Target: the DUF4468 domain-containing protein from Paenimyroides ummariense.

Target sequence: MQNLFLILAFLLAGIGYAQTENNSEPNLDGLCAKVYTAQEEDEGSPNIYTYQTKILSAARVSSSDTEDEVKKKVQKFWKKNEEKLICDNLGFNVPKGSIVKLAVARRFEDFIDDVTETWNVDLNKVDKSDNKTVLDYVHYEMEIRKGTPHEPVLQRYYKKLRAAGAKYKSEL

Starting binder: NEIERILDGEVRIFPIEMRKLRRFVRRNDVSKETKEKLRKIVKKIAEELKEKIKKYSTDPKIRERQLVMLLYTYMKIMRALN

The two are predicted to dock like this:
Amino acid sequence: MQNLFLILAFLLAGIGYAQTENNSEPNLDGLCAKVYTAQEEDEGSPNIYTYQTKILSAARVSSSDTEDEVKKKVQKFWKKNEEKLICDNLGFNVPKGSIVKLAVARRFEDFIDDVTETWNVDLNKVDKSDNKTVLDYVHYEMEIRKGTPHEPVLQRYYKKLRAAGAKYKSEL
Amino acid sequence: NEIERILDGEVRIFPIEMRKLRRFVRRNDVSKETKEKLRKIVKKIAEELKEKIKKYSTDPKIRERQLVMLLYTYMKIMRALN
């Protein structure tokens, strides 16, 4: 009985959000907005139209892919679409540049884990907006937030980014 | 707590609950023995959900999206339970 309710809720959520996705260019519209607000909207929802499924669909991930194939497809997609993964139009209180920088600013750890641990995308774009990589940005934020509760969170993000191959601009 | 209820079979894990379980396991010291039990439960539930999606989801595009979401959620939780 409980299994049927959960399965039906999952299926009905999919039906309610059905859309045509057959086009030759990736549709990344609204991805920046999803990252900006996703922390508040992902809890407890059986939603198949998340930031993850948007990226996986744009990368042409198949339900038959292995973990390695998923990773490689997302990495290829990310490199090819790097300029479309910039979030510049969300307001003056939001950092401009890479969507990963936005995720750091929003403390969106799930997104940071996806781009580092799971997909290991290229994290070394230098943003025109501030002349920083994401790692430069996190380092700068750690110094500003020294001694606050944000510091240990930002230190954790720094470690995740570094382990995934993120570099300072000076190291490029 | 929620992990004890899952282990007892009282709560079936849906993909969104797999995400919450993953976060809990990453943020807490969960024993290797408990992780092994959870891996078996998660694998069983993921196979059941996969079969139900294939049987009951009729739109091929929606079905594929549901299956990709399940795959991705499964990969991440199994990594955390390793």

All structures and binding outcomes here come from prediction, not from experiment.

## Variant 1

Q: What does R65Y, in helix 3 of the starting binder, do?

A: Predicted binding is much weaker. Arg65 lies against the target's Ile48 and Tyr49 and hydrogen-bonds to the Ile48 backbone. With tyrosine, the binder finds no reliable placement. A rigid ring may fit poorly where a flexible chain did.

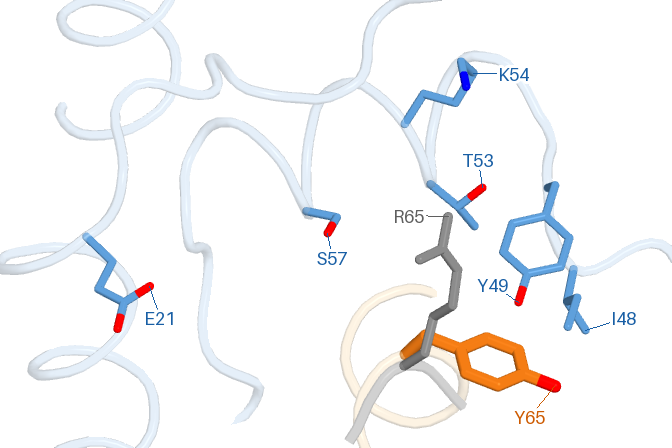
R65Y near the target's Ile48, Tyr49 and Thr53, with the old side chain gray, the new one orange and target residues blue. Each close-up shows one of several predicted models, with close polar atoms joined by dashes; the text follows the consensus of the predictions, so the two can differ.

## Variant 2

Q: What happens with E64T, also in helix 3?

A: The variant is predicted to bind far more weakly. Glu64 rests on the target's loop residue Ser63, hydrogen-bonding to its side chain and backbone. Threonine leaves the complex without a dependable arrangement, perhaps because it lacks glutamate's reach and carboxylate.

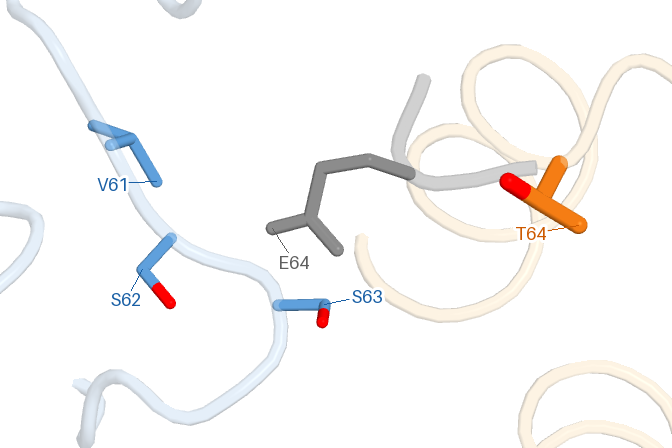
E64T overlaid on the earlier pose, beside the target's Val61, Ser62 and Ser63.

## Variant 3

Q: How does the binder fare with F14Y in helix 1 and M75P in helix 3?

A: Predicted binding weakens sharply. Phe14 contacts the target's Leu6, and Met75 lies against its Glu67 and Val70, but the variant has no convincing placement. Proline disrupts helices and is the likelier cause, though this pair alone cannot show that.

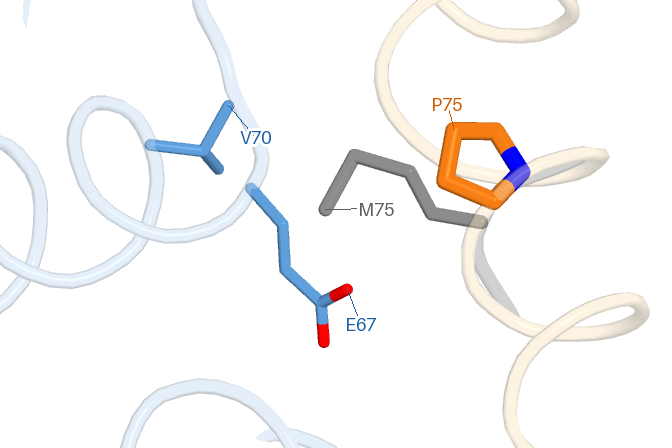
M75P overlaid on the earlier pose, beside the target's Glu67 and Val70.

## Variant 4

Q: What if F14Y is paired with R65Q in helix 3?

A: Predicted binding is about the same. Tyr14 leaves the target's Leu6 and only grazes Gln2. Gln65 still leans on the target's Ile48, without the backbone hydrogen bond or the Tyr49 contact, while the binder's Met69 and Met75 pick up the target's Gln52 and Thr66, respectively.

That hydrogen bond seems dispensable, which points to ring shape as the trouble in variant 1. Tolerance of F14Y here also strengthens the case against proline in variant 3.

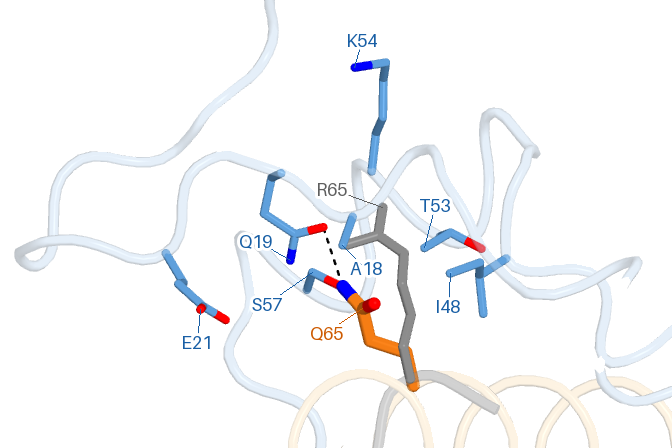
R65Q near the target's Ile48, Thr53 and Lys54.

## Variant 5

Q: What is the effect of K61P, early in helix 3?

A: Much weaker binding is predicted. Lys61 has no lasting contact with the target, yet the variant cannot be placed reliably. Proline restricts the backbone and lacks an amide hydrogen, so it may disturb the stretch leading to the binder's Glu64.

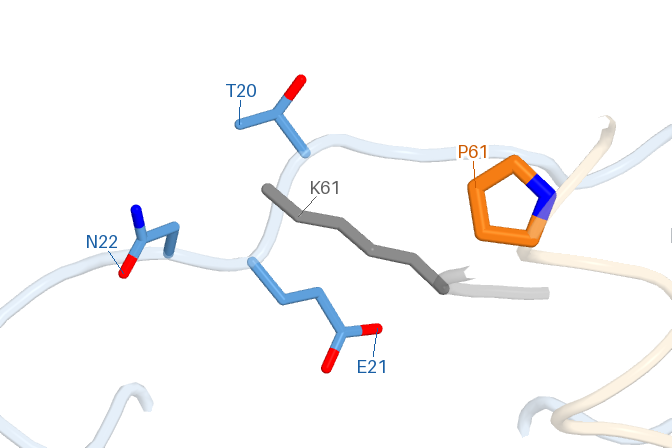
K61P overlaid on the earlier pose, near the target's Thr20, Glu21 and Asn22.

## Variant 6

Q: What does F14M do in helix 1?

A: Predicted binding is essentially unchanged. Methionine gives up the contact that Phe14 made with the target's Leu6 and finds no regular partner. As variant 4 suggested, that contact appears to contribute little. The starting design remains the running best.

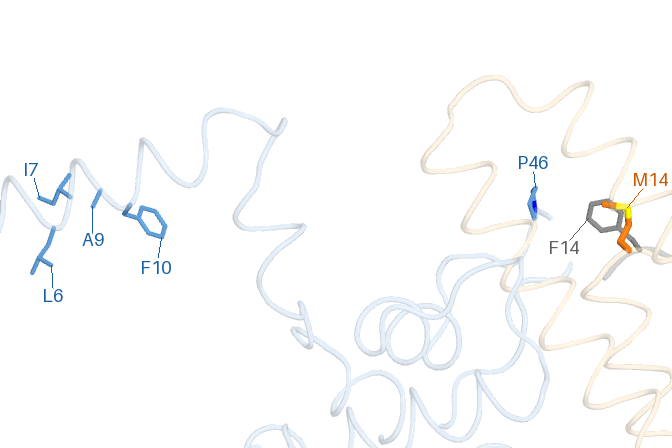
F14M near the target's Leu6, Ile7, Ala9 and Phe10.

## Variant 7

Q: What follows from R26G in helix 1 together with V68R in helix 3?

A: Binding is predicted to be far weaker. Gly26 loses arginine's salt bridges to the target's Asp113 and Glu117. Val68 nestled against the target's Leu56, Val61, Ser62 and Ser63, whereas Arg68 trades Leu56 for Ser57. The binder shifts, and its Arg65 leaves the target's Ile48 and Tyr49, although its Arg19 gains Ile48 and Asp110.

Either mutation could be responsible: one removes charge pairing, and the other puts a long, charged chain into a partly nonpolar site.

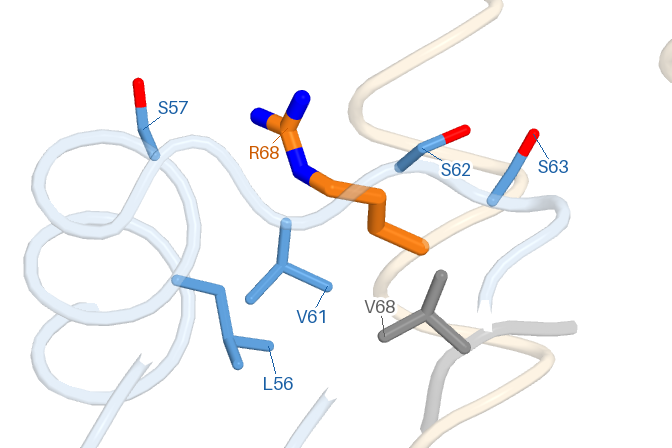
V68R among the target's Leu56, Ser57, Val61, Ser62 and Ser63.

## Variant 8

Q: How does M69R, in helix 3, affect the binder?

A: Predicted binding is stronger. Met69 rested on the target's Thr53. Arginine keeps that contact and adds a hydrogen bond to the backbone of the target's Asn47 as the binder repositions. It probably suits this polar surface because it combines a long stem for packing with a tip that donates hydrogen bonds. M69R is carried forward in the new running best.

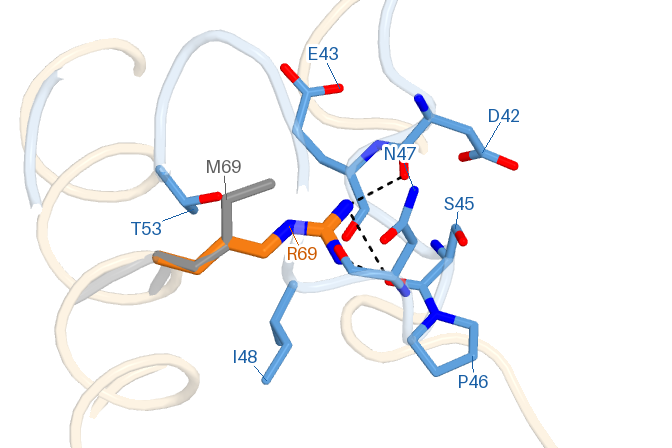
M69R near the target's Asn47, Ile48 and Thr53.

## Variant 9

Q: What do R12E and R22L, both in helix 1, do to the running best?

A: They weaken predicted binding. Neither arginine has a persistent target contact in the running best. Afterward, Glu12 just brushes the target's Pro46 and Leu22 has no partner. The binder moves, and its Arg23 exchanges salt bridges with the target's Glu40 and Asp110 for pairing with Glu43. Losing positive charge near an acidic surface may be the cost, but the mutations cannot be judged separately.

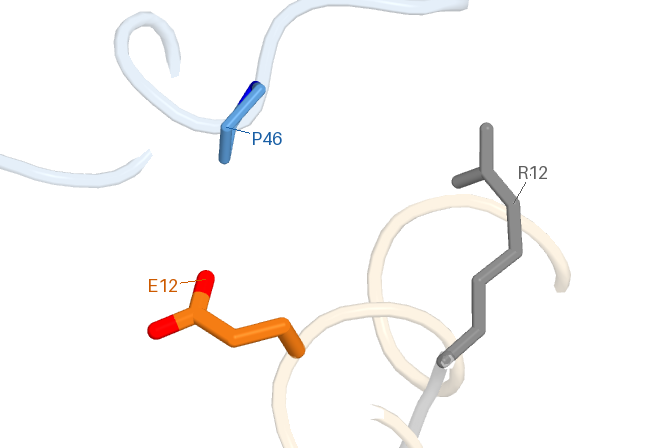
R12E near the target's Pro46, with the old binder overlaid on the new pose.

## Variant 10

Q: What comes of V11L and I13F in helix 1?

A: There is little change in predicted binding. Neither position holds a target contact before or after, although the neighboring Arg12 now touches the target's Pro46. The extra nonpolar bulk apparently has nothing on the target to engage. The running best stays.

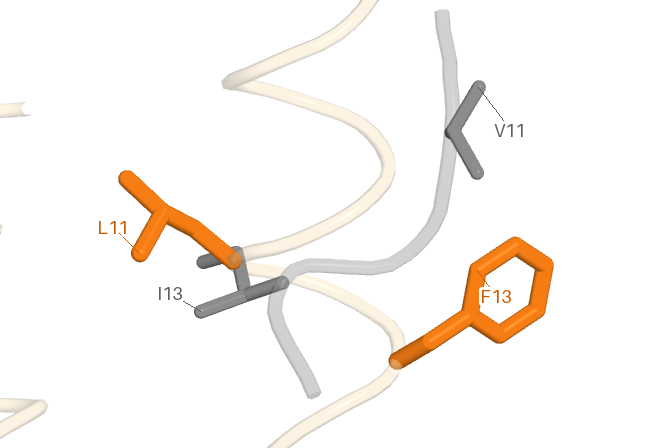
V11L and I13F, with the old binder overlaid on the new pose and no target residue near enough to draw.

## Variant 11

Q: How does E64F, in helix 3, turn out?

A: Predicted binding becomes much weaker. Phenylalanine cannot reproduce the hydrogen bonds from Glu64 to the target's Ser63, and no reliable pose emerges. Taken with E64T, this suggests that the site needs a hydrogen-bond acceptor with sufficient reach, which neither a short polar group nor a large ring supplies.

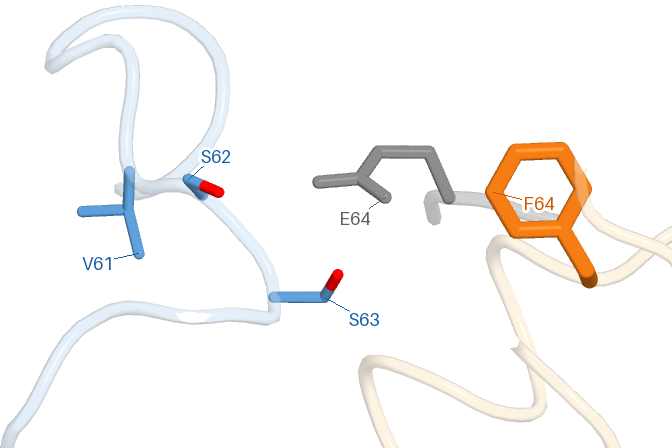
E64F overlaid on the earlier pose, beside the target's Val61, Ser62 and Ser63.

## Variant 12

Q: What happens when R19K in helix 1 accompanies Y72H in helix 3?

A: The pair gives weaker predicted binding. Tyr72 sits among the target's Gln52, Leu56, Asp114, Thr118 and Trp119, hydrogen-bonding to Asp114 and Trp119. The shorter histidine loses Asp114 but retains the rest. Lys19 keeps arginine's salt bridge to the target's Glu40, swaps the one with Glu43 for Asp110, and bonds to the Glu41 backbone.

The binder shifts and makes new contacts elsewhere, which evidently do not compensate. Losing tyrosine's reach to Asp114 is a plausible cause, though R19K may contribute.

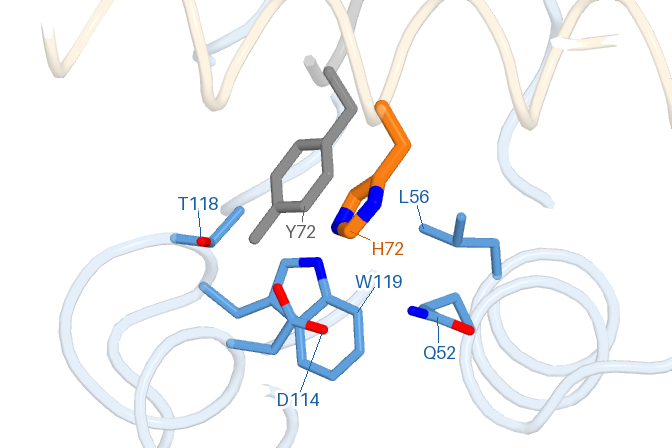
Y72H among the target's Gln52, Leu56, Asp114, Thr118 and Trp119.

## Variant 13

Q: What is the result of R27Y in helix 1 with K76R in helix 3?

A: Stronger binding is predicted. Arg27 only skimmed the target's Glu109, while Tyr27 hydrogen-bonds to Glu109 and Arg156 and lies against Arg156. Arg76 keeps lysine's salt bridge to the target's Asp114 and also reaches Asp110. As the binder shifts, its Arg22 pairs with the target's Glu117 and its Arg69 meets Tyr49 and Gln52, while its Arg23 loses its salt bridges.

Tyrosine may suit a spot with mixed charges, and arginine's broad tip can span neighboring carboxylates, but neither mutation can be credited alone. Both join M69R in the new running best.

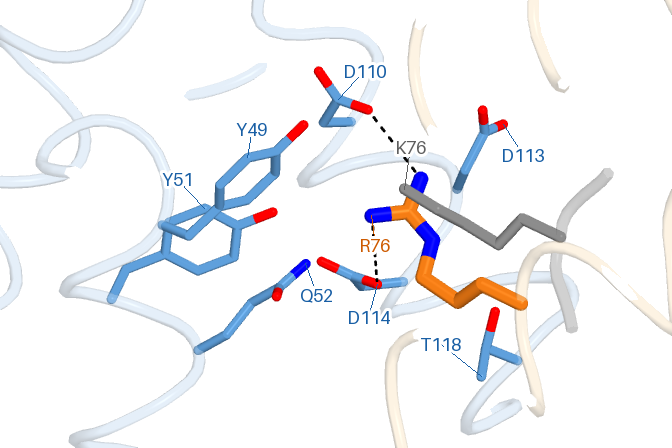
K76R near the target's Asp110, Asp113 and Asp114.

## Variant 14

Q: What does D8E, in helix 1, do?

A: Predicted binding holds about level. The charge is conserved, and neither side chain engages the target. The pose moves, separating the binder's Arg65 from the target's Thr53 and its Arg69 from Tyr49 and Gln52, so these particular contacts seem dispensable. D8E is not kept.

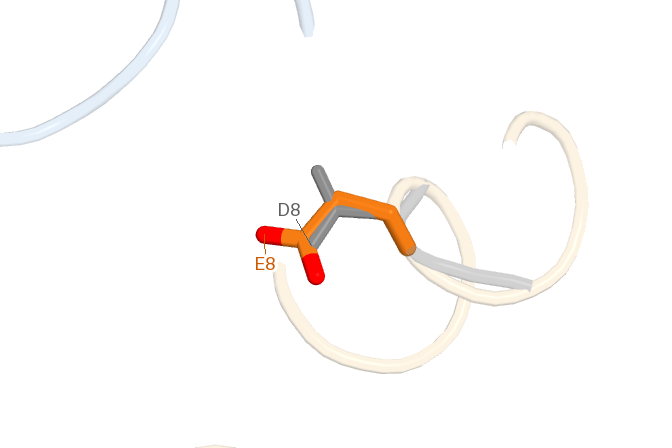
D8E, with the old binder overlaid on the new pose and no target residue near enough to draw.

## Variant 15

Q: How do I62Q and L67Q, both in helix 3, fare?

A: They leave predicted binding much as it was. Position 62 makes no regular target contact with either side chain. Gln67 rests on the target's Ser63 as leucine did and adds a hydrogen bond, while the binder's Arg65 loses Thr53 and its Arg69 loses Tyr49. An added hydrogen bond need not yield a net gain, and the running best stands.

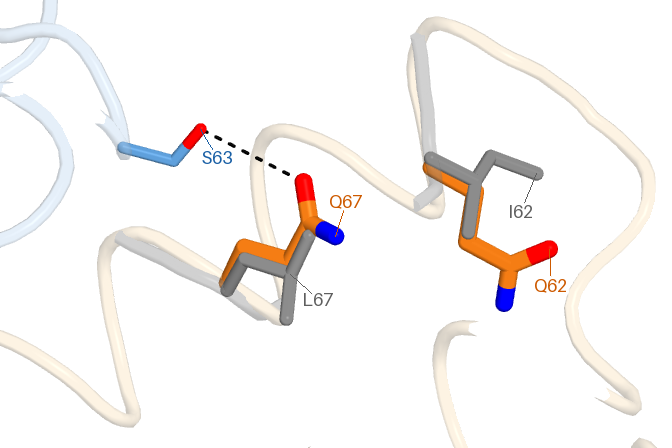
I62Q and L67Q with the target's Ser63, the old binder overlaid on the new pose.

## Variant 16

Q: What is the effect of T58E, in the loop before helix 3?

A: Predicted binding is far weaker. Neither threonine nor glutamate contacts the target consistently, so direct contacts do not explain the result. The binder shifts: its Arg22 loses the target's Asp113 and Glu117, and its Arg19 leaves Tyr49 and gains Glu40. An altered loop shape or the added negative charge might be responsible.

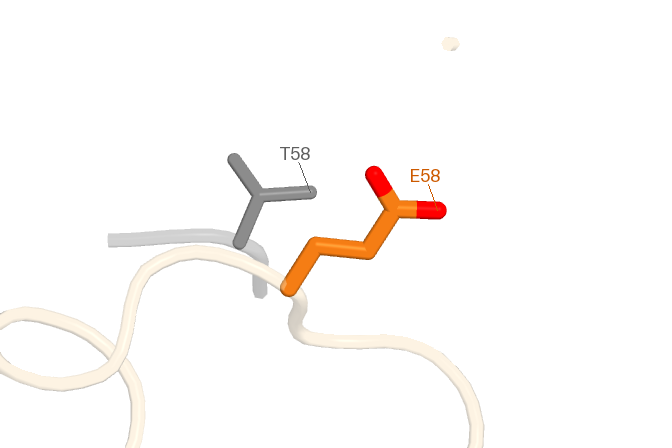
T58E, with no target residue near enough to draw.

## Variant 17

Q: What happens with R76G in helix 3?

A: This variant has weaker predicted binding. Glycine removes the salt bridges to the target's Asp110 and Asp114 and may also loosen the helix. The binder's Arg23 takes up Asp110 in the shifted pose, but its Arg22 loses Asp113 and Glu117. This supports a positive side chain at position 76, without showing whether arginine outperforms lysine.

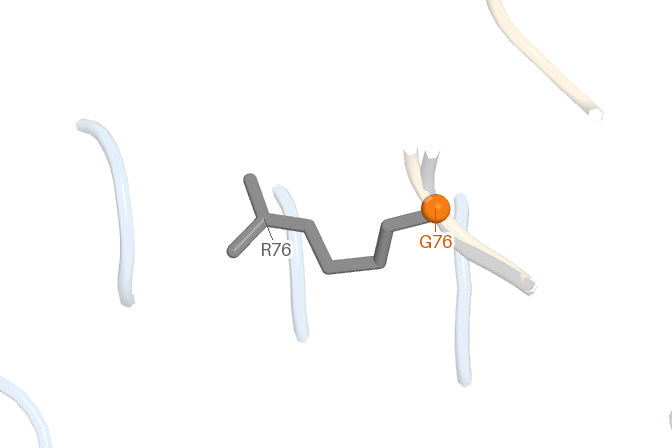
R76G, with the old binder overlaid on the new pose and no target residue near enough to draw.

## Variant 18

Q: What does R23H do in helix 1?

A: It makes predicted binding much weaker. Arg23 only grazes the target's Glu109 in the running best, and histidine has no stable partner. The binder moves, parting its Ile16 from the target's Gly44, its Arg19 from Asp110 and its Arg65 from Thr53. So faint a direct contact hardly explains the drop, but arginine's charge may help orient helix 1 over the acidic surface.

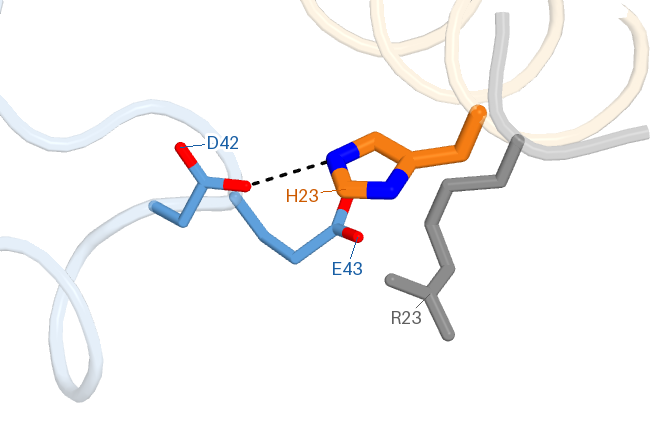
R23H near the target's Asp42 and Glu43, with the old binder overlaid on the new pose.

## What the predictions favor

The best design overall is variant 13, carrying R27Y, M69R and K76R. It has a confidently modelled interface and stronger predicted binding than the starting binder.

Final binder: NEIERILDGEVRIFPIEMRKLRRFVRYNDVSKETKEKLRKIVKKIAEELKEKIKKYSTDPKIRERQLVRLLYTYMRIMRALN

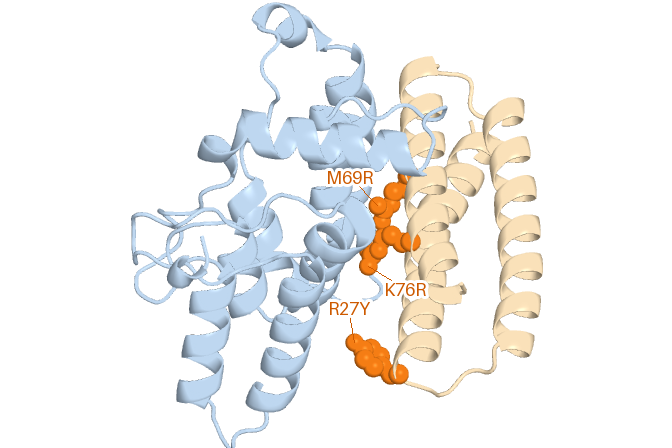
The final complex, with the target pale blue, the binder pale orange and the side chains that differ from the start as orange spheres.

On helix 3, the predictions favor glutamate at 64 to bond with the target's Ser63, and a long hydrogen-bond donor, arginine, at 69. Position 65 accepts flexible arginine or glutamine. Compact Val68 against the target's Leu56 and Val61, and Tyr72 reaching its Asp114 and Trp119, appear worth keeping, though each was changed only alongside another mutation.

The target's acidic patch of Asp110, Asp113, Asp114 and Glu117 favors positive partners, supplied by the binder's Arg19, Arg22, Arg26 and Arg76, with Arg23 nearby. Tyr27 fits the patch's edge at the target's Glu109 and Arg156. Binder positions 8, 11, 13, 14, 62 and 67 tolerate the substitutions tried.

The predictions argue against proline in helix 3, threonine or phenylalanine at 64, tyrosine at 65, glutamate at 58, and stripping positive charge from the face that meets the acidic patch.